Interviewer: The target is 7-alpha-hydroxysteroid dehydrogenase from Bacteroidota.
Target sequence: MEESGYGSIVNITSMSSVDKEAAMSIYSSSKAALNHMAANLAYDFGPMGVRVNCVGTGATRTAALASVLTPEMEERMLRHTPLQRLGEVDDVARAVLFLASPAASWISGQVIFVNGGGRQTLD
Starting binder: PRVIERRFRNYDEASDFILELYRRGAKILAVEIRDEDGEVITVMHFDKGAPVPRIVYPSDAPVTARIVLEEN

Computed backbone of the complex, before any changes:
């Protein structure tokens, strides 16, 4: 990723937004828009050596999630999270570092879900 | 390298500022954009003056951008 104007852009969609009642709905609705944005930017800027990817996060223990989290919600999230724990901020940070690095040199236009194997839809 | 750290009214304003820096000839090496809670929502790394696209993020909340520029 050197001589042809190399770049890497990673956008992160966090469930930590302040809209409590719409957190999962906003995430699902925004997914299609983020997919199209990443694919469009990767297509337009790929010839110049710029990769564009998005990270979609699952149930990650941030301050914003904690403000809406109930025992019932946590049980449901863990029931549908194969790795059987909530994500931590560092789980997301490591995925972003990977996508920004040369190790991900052939990955562009993608949405990578960092969610412990959980579901990305409301159903 | 020079570092600009600045709060913006929303993501669009930060993206416009970064794009304008690029259009005026700044060599942007890295950008980190954080939301109000300090969580990173965008990371950019550039080499050799790669083009900087305009990025839209579905939120009107304030953000902070840390922009690393190459010195002349």
């Amino acid at each position: 990723m050197e001589e042809s104007g190399y770049g890497s852009i990673v956008n992160i969609t966090s469930m930590s937004s302040v809209d409590k009642e719409a957190a999962m709905s906003i995430y699902s609705s925004s997914k299609a828009a983020l997919n199209h944005m990443a694919a469009n930017l990767a297509y337009d800027f790929g010839p110049m050596g710029v990769r564009v990817n998005c990270v979609g996060t699952g149930a990650t223990r941030t301050a914003a999630l904690a403000s809406v989290l109930t025992p019932e919600m946590e049980e449901r999230m863990l029931r549908h999270t194969p790795l059987q724990r909530l994500g931590e901020v560092d789980d997301v940070a490591r995925a972003v570092l990977f996508l920004a690095s040369p190790a991900a040199s052939w990955i562009s236009g993608q949405v990578i879900f960092v969610n412990g194997g959980g579901r990305q839809t409301l159903d | 390298p020079r570092v600009i750290e600045r709060r913006f009214r929303n993501y669009d304003e930060a993206s416009d500022f970064i794009l304008e820096l690029y259009r005026r000839g700044a060599k942007i090496l890295a950008v980190e954009i954080r939301d109000e809670d300090g969580e990173v929502i965008t990371v950019m790394h550039f080499d050799k003056g790669a083009p900087v696209p305009r990025i839209v993020y579905p939120s009107d909340a304030p953000v902070t951008a840390r922009i690393v520029l190459e010195e002349n």
No outcome here is a measurement: structures are computed, and the effect of each change is inferred from how a structure prediction model scores the interface.

Interviewer: The first mutant makes two changes to the binder, E39->R and Y57->R. What do the old residues touch?

Designer: Both sit in loops. E39 packs against the target's T62, and the Y57 side chain H-bonds to the backbone of the target's I12. Against the starting design, the pair is predicted to be strongly damaging. The model can't place this mutant reliably, so there are no new contacts to read. One inference is that two added positive charges suit these spots poorly, but the changes come together and can't be separated. The start remains the running best.

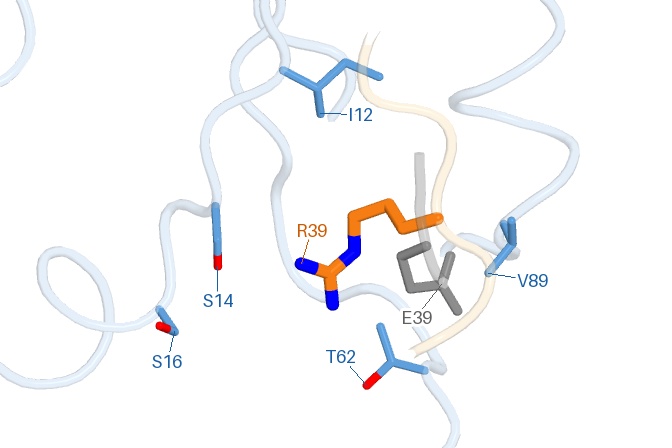
Close-up of E39->R, with the old side chain gray, the new one orange and target residues including T62 and I12 blue. Only one of the repeated predictions is pictured each time, with dashes for its possible hydrogen bonds; only those that persist from model to model count as bonds in the text.

Interviewer: From that same design, the next mutant carries D47->G and P53->D.

Designer: Binder D47, on strand 3, makes a backbone H-bond to target Y6 and also packs on it. P53, in the loop beyond, rests on target I9 and F45. This mutant is predicted to be damaging. G47 keeps the backbone H-bond but loses the side-chain packing. D53 now lies against target F45 and M48, while neighboring P51 loses F45 and V50 as the whole pose shifts. A charged side chain among greasy target residues is a likely part of the problem. The start is kept.

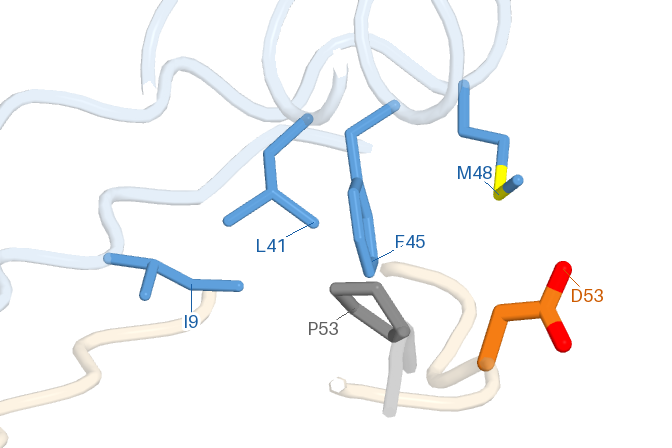
Close-up of P53->D beside the target's I9, L41, F45 and M48.

Interviewer: Now four changes at once: H45->N, D47->T, A50->T and P51->W.

Designer: In the running best, H45 and D47 make backbone H-bonds to target S8 and Y6, and D47 packs on Y6 too. A50 sits against target G5, and P51 covers F45, M48 and V50. The mutant is predicted to be far more damaging than neutral, with no dependable placement on the target. Tryptophan is much larger than proline, so crowding is possible, but nothing isolates it from the other three. None of the four is carried forward.

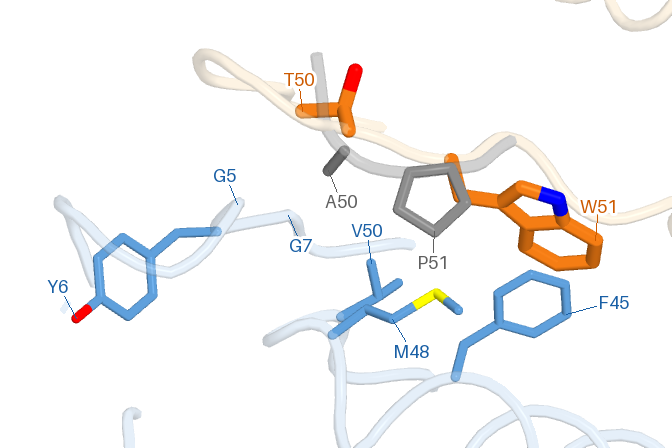
Close-up of P51->W and A50->T, laid onto the earlier design's pose, near the target's G5, F45, M48 and V50.

Interviewer: Another set of four: E39->K, F46->L, K48->A and P53->K.

Designer: E39 packs on target T62, F46 on target I9, and P53 on target I9 and F45. K48 only grazes target E2, E3 and G5. The prediction is again strongly damaging, and the model loses its grip on where the binder sits. Lysine at 53 would bring a charge to a greasy patch, which is a plausible contributor, though the blame can't be divided. The running best is still the start.

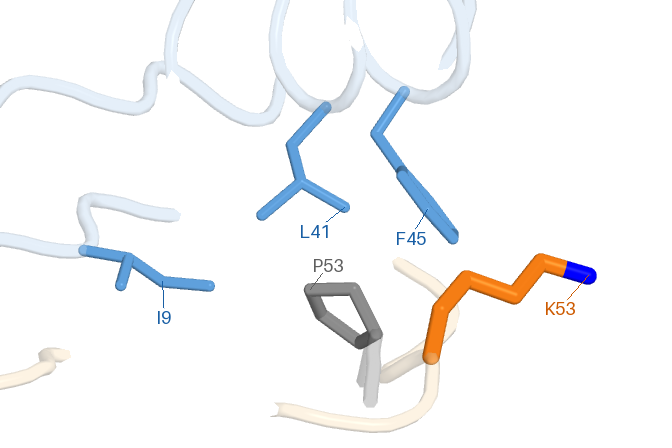
Close-up of P53->K, laid onto the earlier design's pose, with the target's I9, L41 and F45.

Interviewer: What about I41->Y with P53->M?

Designer: I41 lies on strand 3 and its backbone H-bonds with the backbone of target I12. P53 has the same I9 and F45 contacts as before. Together the changes are predicted to be highly damaging, without a trustworthy pose. Methionine is greasy, so polarity can't be the complaint at 53 this time. Tyrosine is bulkier than isoleucine, which may matter, but the contacts don't settle it. Neither change is kept.

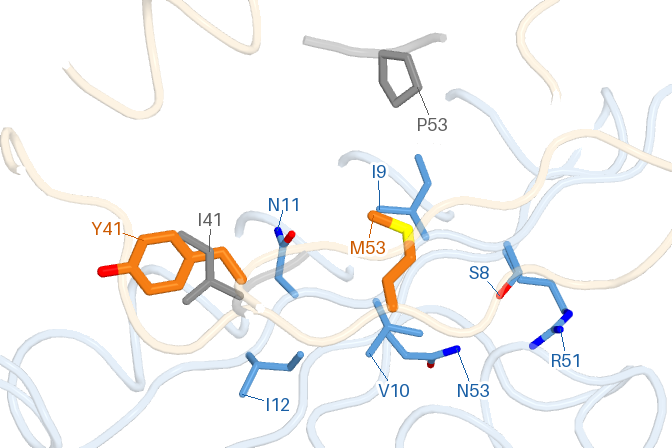
Close-up of P53->M and I41->Y, laid onto the earlier design's pose, near the target's I9, N11 and I12.

Interviewer: Next come E39->Q and M44->E.

Designer: E39 is the residue on target T62. M44, on strand 3, packs against target I9. This mutant is predicted to be severely damaging, and no reliable interface is modelled. M44->E swaps a greasy side chain for a charged one where it meets an isoleucine, a likely penalty. E39->Q is milder, removing a charge at similar size, but its share is unknown. The start stands.

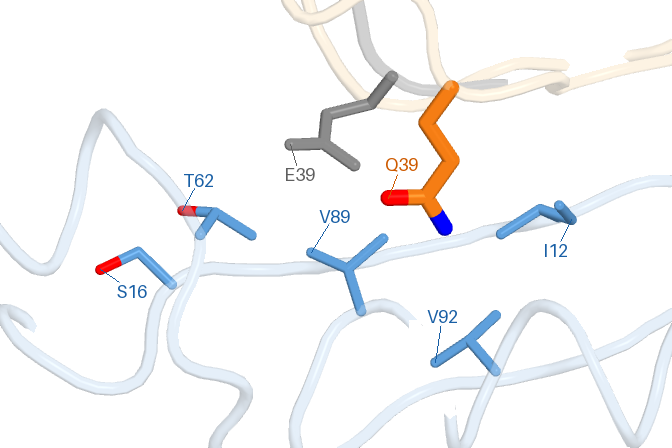
Close-up of E39->Q beside the target's T62, I12 and V89.

Interviewer: E39->Q returns, this time with I41->P.

Designer: So the T62 contact is altered again, along with the strand residue whose backbone pairs with target I12. The outcome is predicted to be strongly damaging, once more with no confident placement. Proline fits badly inside a paired strand, so I41->P is a reasonable suspect. That remains an inference, since E39->Q has never been tried alone. Nothing changes in the running best.

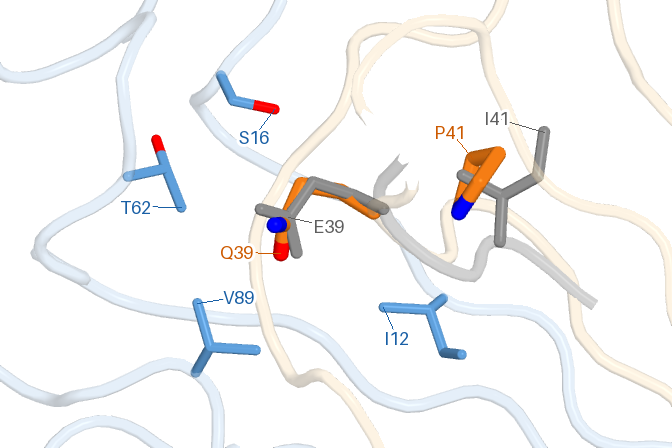
Close-up of I41->P and E39->Q, laid onto the earlier design's pose, with the target's I12 and T62.

Interviewer: The next mutant has H45->A, F46->K and K48->E.

Designer: H45 contributes its backbone H-bond to target S8, F46 packs on target I9, and K48 makes only light contact with target E2, E3 and G5. These changes are predicted to be tolerated, about level with the running best. A45 keeps the backbone H-bond, which doesn't need the histidine side chain. K46 gives up I9 and only brushes target Y6 and G7. Binder P51 loses F45 and V50, while V56, Y57 and P58 gain packing on target L41, N11 and M37. Those gains may offset the losses. With no improvement, the start is retained.

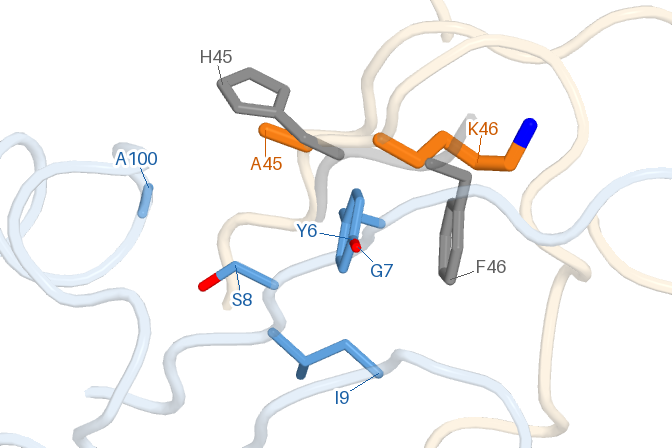
Close-up of H45->A and F46->K near the target's Y6, G7, S8, I9 and A100.

Interviewer: Then K27->R with H45->V.

Designer: K27 is in a loop with no steady target contact. H45 again offers its backbone H-bond to target S8. This mutant is predicted to be advantageous, and both changes carry forward into a new running best. R27 still touches nothing steadily. V45 keeps the backbone H-bond and adds packing on target A100, where a small greasy side chain plausibly suits a small greasy partner. Elsewhere, binder P53 gains target V50 and I55 gains F45, while F46 loses I9 and P51 loses F45 and V50.

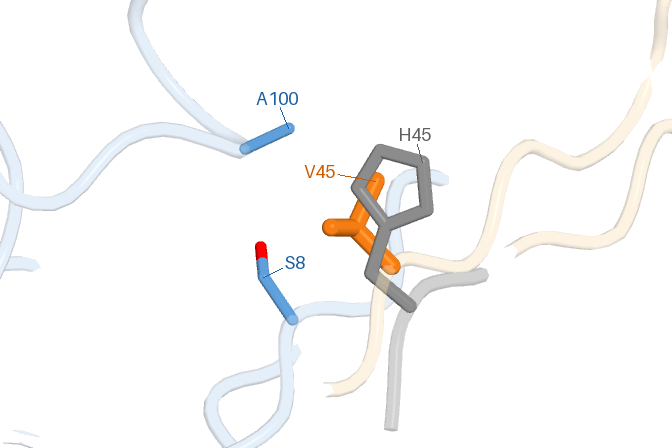
Close-up of H45->V beside the target's S8 and A100.

Interviewer: Starting from that design, F46->N and P53->M are tried.

Designer: F46 now packs on target G7, and P53 reaches target I9, F45, M48 and V50. The prediction is strongly damaging, with no pose to rely on. Asparagine is smaller and more polar than phenylalanine, which may cost packing. Methionine at 53 has now appeared in two mutants that fare badly, each time with a different partner change. The running best keeps F46 and P53.

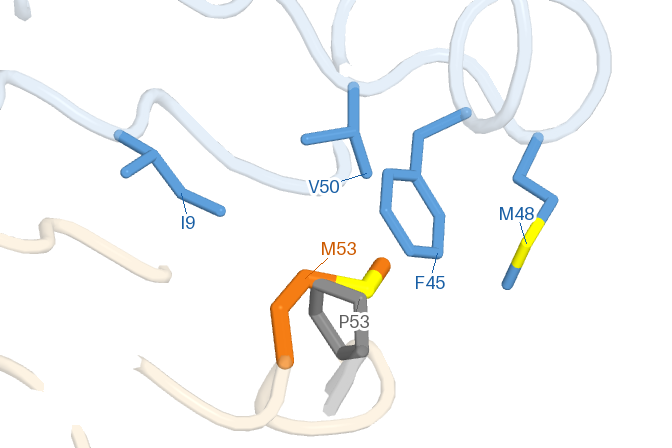
Close-up of P53->M with the target's I9, F45, M48 and V50.

Interviewer: Four changes follow: E20->S, D37->Y, D47->H and R54->K.

Designer: E20, on helix 1, and D37, in a loop, have no steady target contact. R54 just grazes target F45. D47 holds its backbone H-bond to target Y6. The set is predicted to be advantageous, and all four changes are carried forward. H47 keeps that H-bond and packs on Y6, perhaps because two aromatic rings suit each other. Binder Y57 also regains its side-chain H-bond to the I12 backbone. In exchange, V45 loses A100 and P53 loses V50. S20 and Y37 still make no steady contact, and K54 touches F45 as lightly as R54 did.

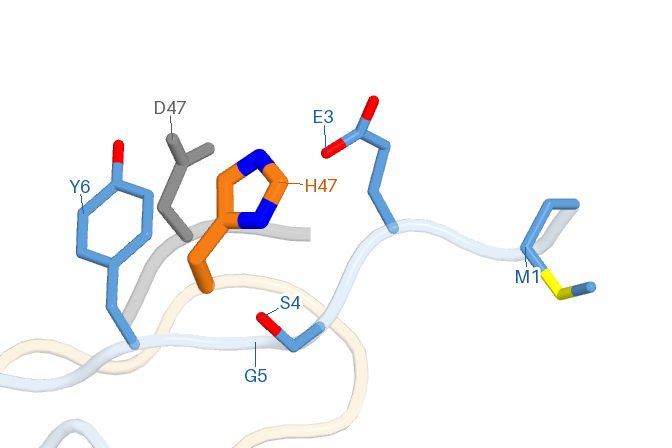
Close-up of D47->H near the target's M1, E3, S4, G5 and Y6.

Interviewer: The next mutant combines D35->E, V40->T, I41->E and P53->F.

Designer: D35 is a loop residue without steady contact. V40 packs on target I12, I41 pairs with I12 through its backbone, and P53 packs on target I9 and F45. Together they are predicted to be very damaging, and the binding pose is lost. V40->T and I41->E both add polarity beside an isoleucine, a likely cost. Phenylalanine at 53 is greasy but much larger than proline, and its own effect is hidden. All four are dropped.

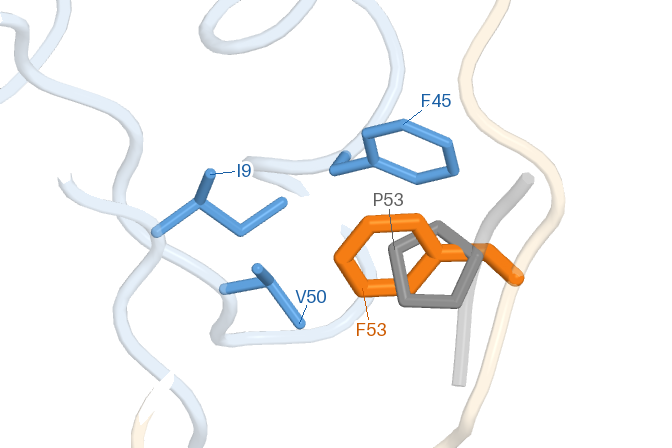
Close-up of P53->F beside the target's I9, F45 and V50.

Interviewer: And I41->A, V43->A, P53->S and Y57->I?

Designer: I41 and V43 are strand residues with backbone H-bonds to target I12 and V10, and V43 also packs on target V96. P53 covers I9 and F45. Y57 packs on target N11 and H-bonds to the I12 backbone. This combination is predicted to be strongly damaging, with no confident arrangement. Every change shortens or removes a side chain's contribution: isoleucine at 57, for instance, can't make a side-chain H-bond. Which loss matters most is unclear. The running best is unchanged.

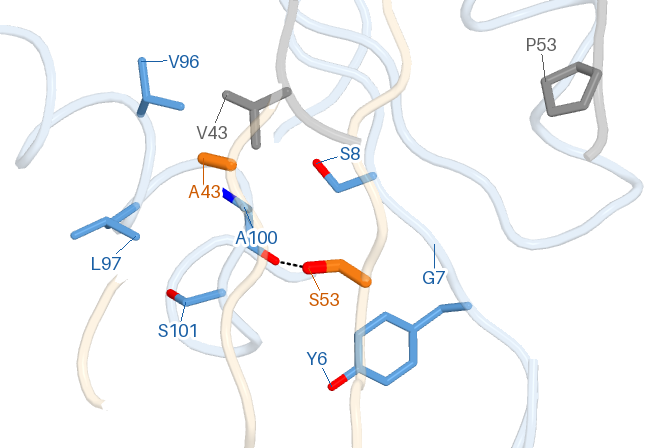
Close-up of V43->A and P53->S near the target's G7, V96 and A100.

Interviewer: Now F17->Y, L19->V and I55->P.

Designer: F17 and L19 are on helix 1, away from steady target contact. I55, in the loop after the strand, packs on target I9. The mutant is predicted to be advantageous, so these three changes join the running best. Oddly, P55 makes no steady contact at all. The gains lie elsewhere in the binder: V45 packs on target A100 again, F46 on G7 and P53 on M48, though P53 gives up I9. Proline is more rigid than isoleucine and may help hold the loop, but the contacts don't prove that.

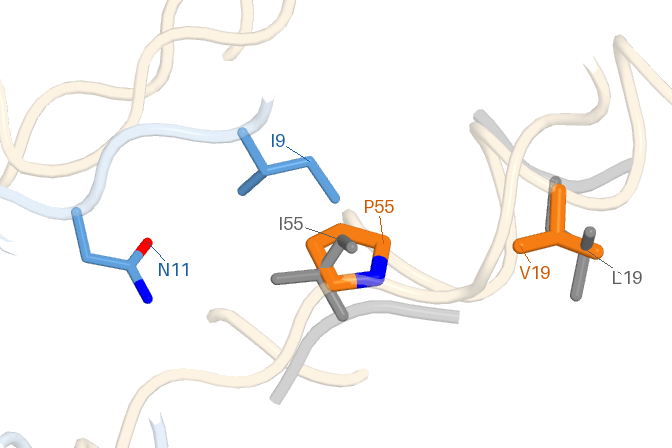
Close-up of I55->P and L19->V with the target's I9 and N11.

Interviewer: V40->A, K48->E, A50->L and Y57->H are next.

Designer: V40 packs on target I12, and K48 lightly touches target E3 and G5. A50 sits on target G5 and Y6, while Y57 packs on N11 and H-bonds to the I12 backbone. The set is predicted to be strongly damaging, even though many contacts survive. H57 keeps both of its predecessor's interactions, and L50 still packs on Y6. A40, however, only skims I12, as expected of a smaller side chain, and E48 skims target M1. V45 loses A100 and P53 loses M48. New contacts from binder Y37 to target A64, and from the E39 side chain to the A63 backbone, don't compensate. The running best stays.

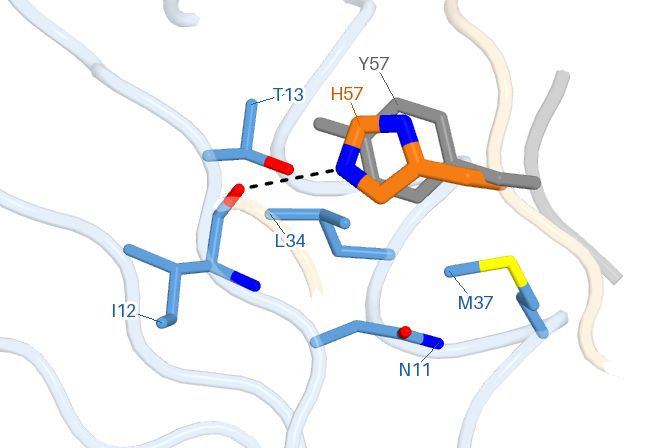
Close-up of Y57->H near the target's N11, I12, L34 and M37.

Interviewer: Then Y11->M and E39->P.

Designer: Y11, on helix 1, barely reaches target N11, and E39 packs on target T62. The pair is predicted to be damaging. Neither new residue makes steady contact, and binder F46 loses its packing on target G7. Proline is shorter than glutamate and uncharged, which fits the lost T62 contact. Both changes are set aside.

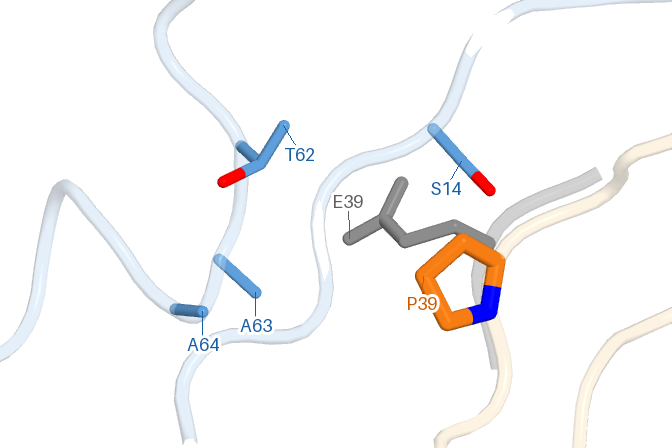
Close-up of E39->P beside the target's S14, T62, A63 and A64.

Interviewer: What of T42->H with A50->K?

Designer: T42, on strand 3, H-bonds to target N11. A50 packs on target G5 and Y6. Making both changes is predicted to be severely damaging, and the model offers no dependable pose. Each new side chain is considerably larger than the old one, so crowding is a fair guess. The running best keeps T42 and A50.

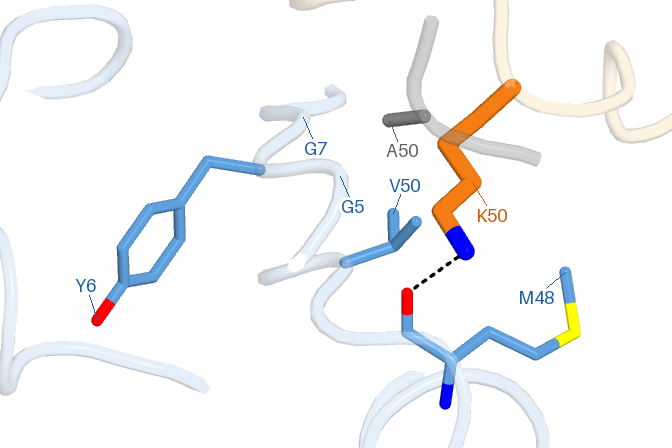
Close-up of A50->K with the target's G5, Y6, G7, M48 and V50.

Interviewer: The following mutant carries P51->K and Y57->P.

Designer: P51 packs on target M48. Y57 has its N11 packing and its H-bond to the I12 backbone. This mutant is predicted to be damaging. K51 still lies on M48, but P57 loses both Y57 interactions, consistent with a side chain that has no ring hydroxyl to offer. Binder P58 also comes away from target M37. A new backbone H-bond between binder K48 and target G5 doesn't make up the difference. Neither change is adopted.

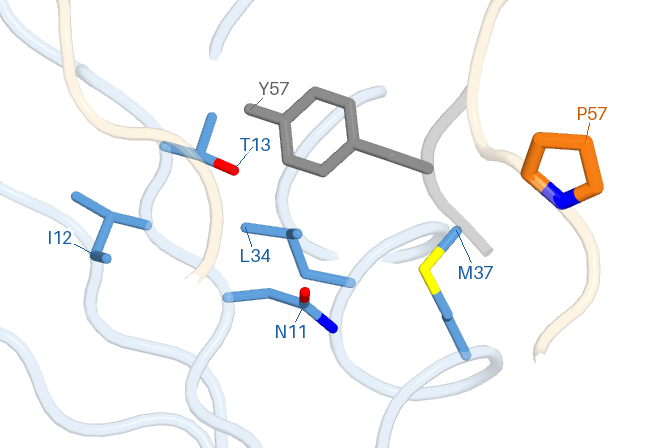
Close-up of Y57->P near the target's N11, I12, T13, L34 and M37.

Interviewer: And Y11->R, D35->Q, V40->Y and Y57->R?

Designer: Y11 grazes target N11, D35 touches nothing steadily, V40 packs on target I12, and Y57 holds N11 and the I12 backbone. The prediction is strongly damaging, with no reliable pose. Arginine at 57 trades a neutral aromatic for a positive charge, as in the very first mutant, and may be unwelcome here. The other changes cloud that reading. The running best survives intact.

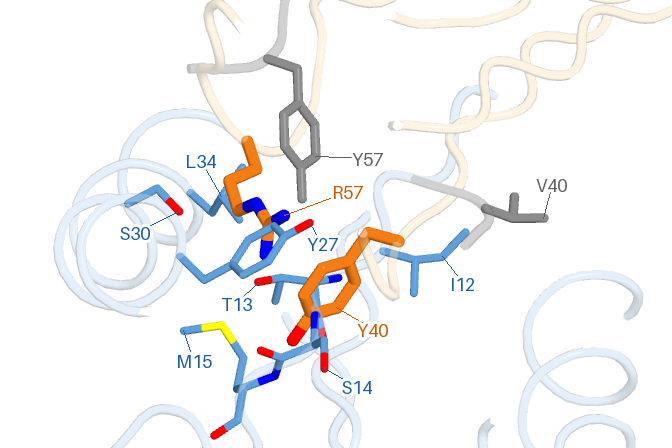
Close-up of Y57->R and V40->Y, laid onto the earlier design's pose, with the target's I12, Y27 and L34.

Interviewer: Which design stands at the end?

Designer: The one that adds F17->Y, L19->V and I55->P to the six earlier changes: K27->R, H45->V, E20->S, D37->Y, D47->H and R54->K. It is predicted to be far better than the start, with a confident modelled interface. Whether it really binds is unknown.
Final binder: PRVIERRFRNYDEASDYIVSLYRRGARILAVEIRDEYGEVITVMVFHKGAPVPKPVYPSDAPVTARIVLEEN

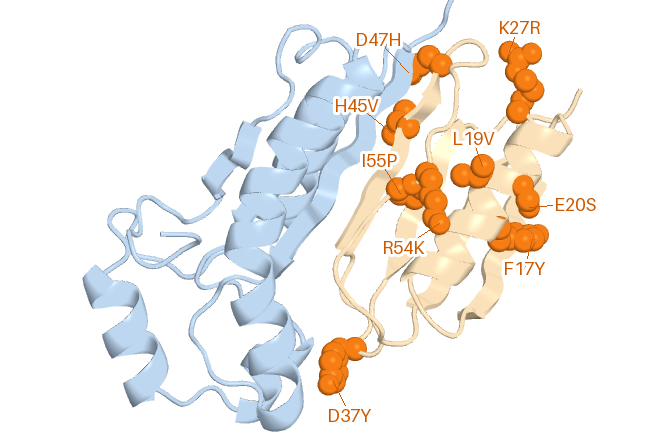
The whole final complex, with the target pale blue, the binder pale orange and the side chains that differ from the start shown as orange spheres.

Interviewer: So what does this target want from a binder?

Designer: The predictions favor a strand, binder residues 41 to 47, paired with the target's own strand from Y6 to I12. Within it, they favor greasy side chains at 43 and 44, facing target V96 and I9, and threonine at 42 for N11. At 45, a small greasy valine can reach A100. At 47, histidine can pack on Y6. Both arrive in advantageous groups, so neither has sole credit.

Interviewer: And around the strand?

Designer: The predictions favor keeping E39 by T62, V40 on I12, and small A50 against G5 and Y6. P53 suits the greasy patch of F45, M48 and V50, with P51 alongside on M48. Y57 supplies both packing on N11 and a side-chain H-bond to the I12 backbone.

Interviewer: What should be avoided?

Designer: Replacing P53: aspartate, lysine, methionine, phenylalanine and serine all appear only in damaging mutants. The same holds for every replacement tried at E39, V40, I41, A50 and Y57, though always in company, so no single change is proven guilty. Charge at M44 and proline within the strand also look risky. F46 is less clear: lysine there is tolerated in one group, while leucine and asparagine sit in strongly damaging ones. And since several changes in the advantageous groups touch nothing steadily, contacts alone don't explain every gain.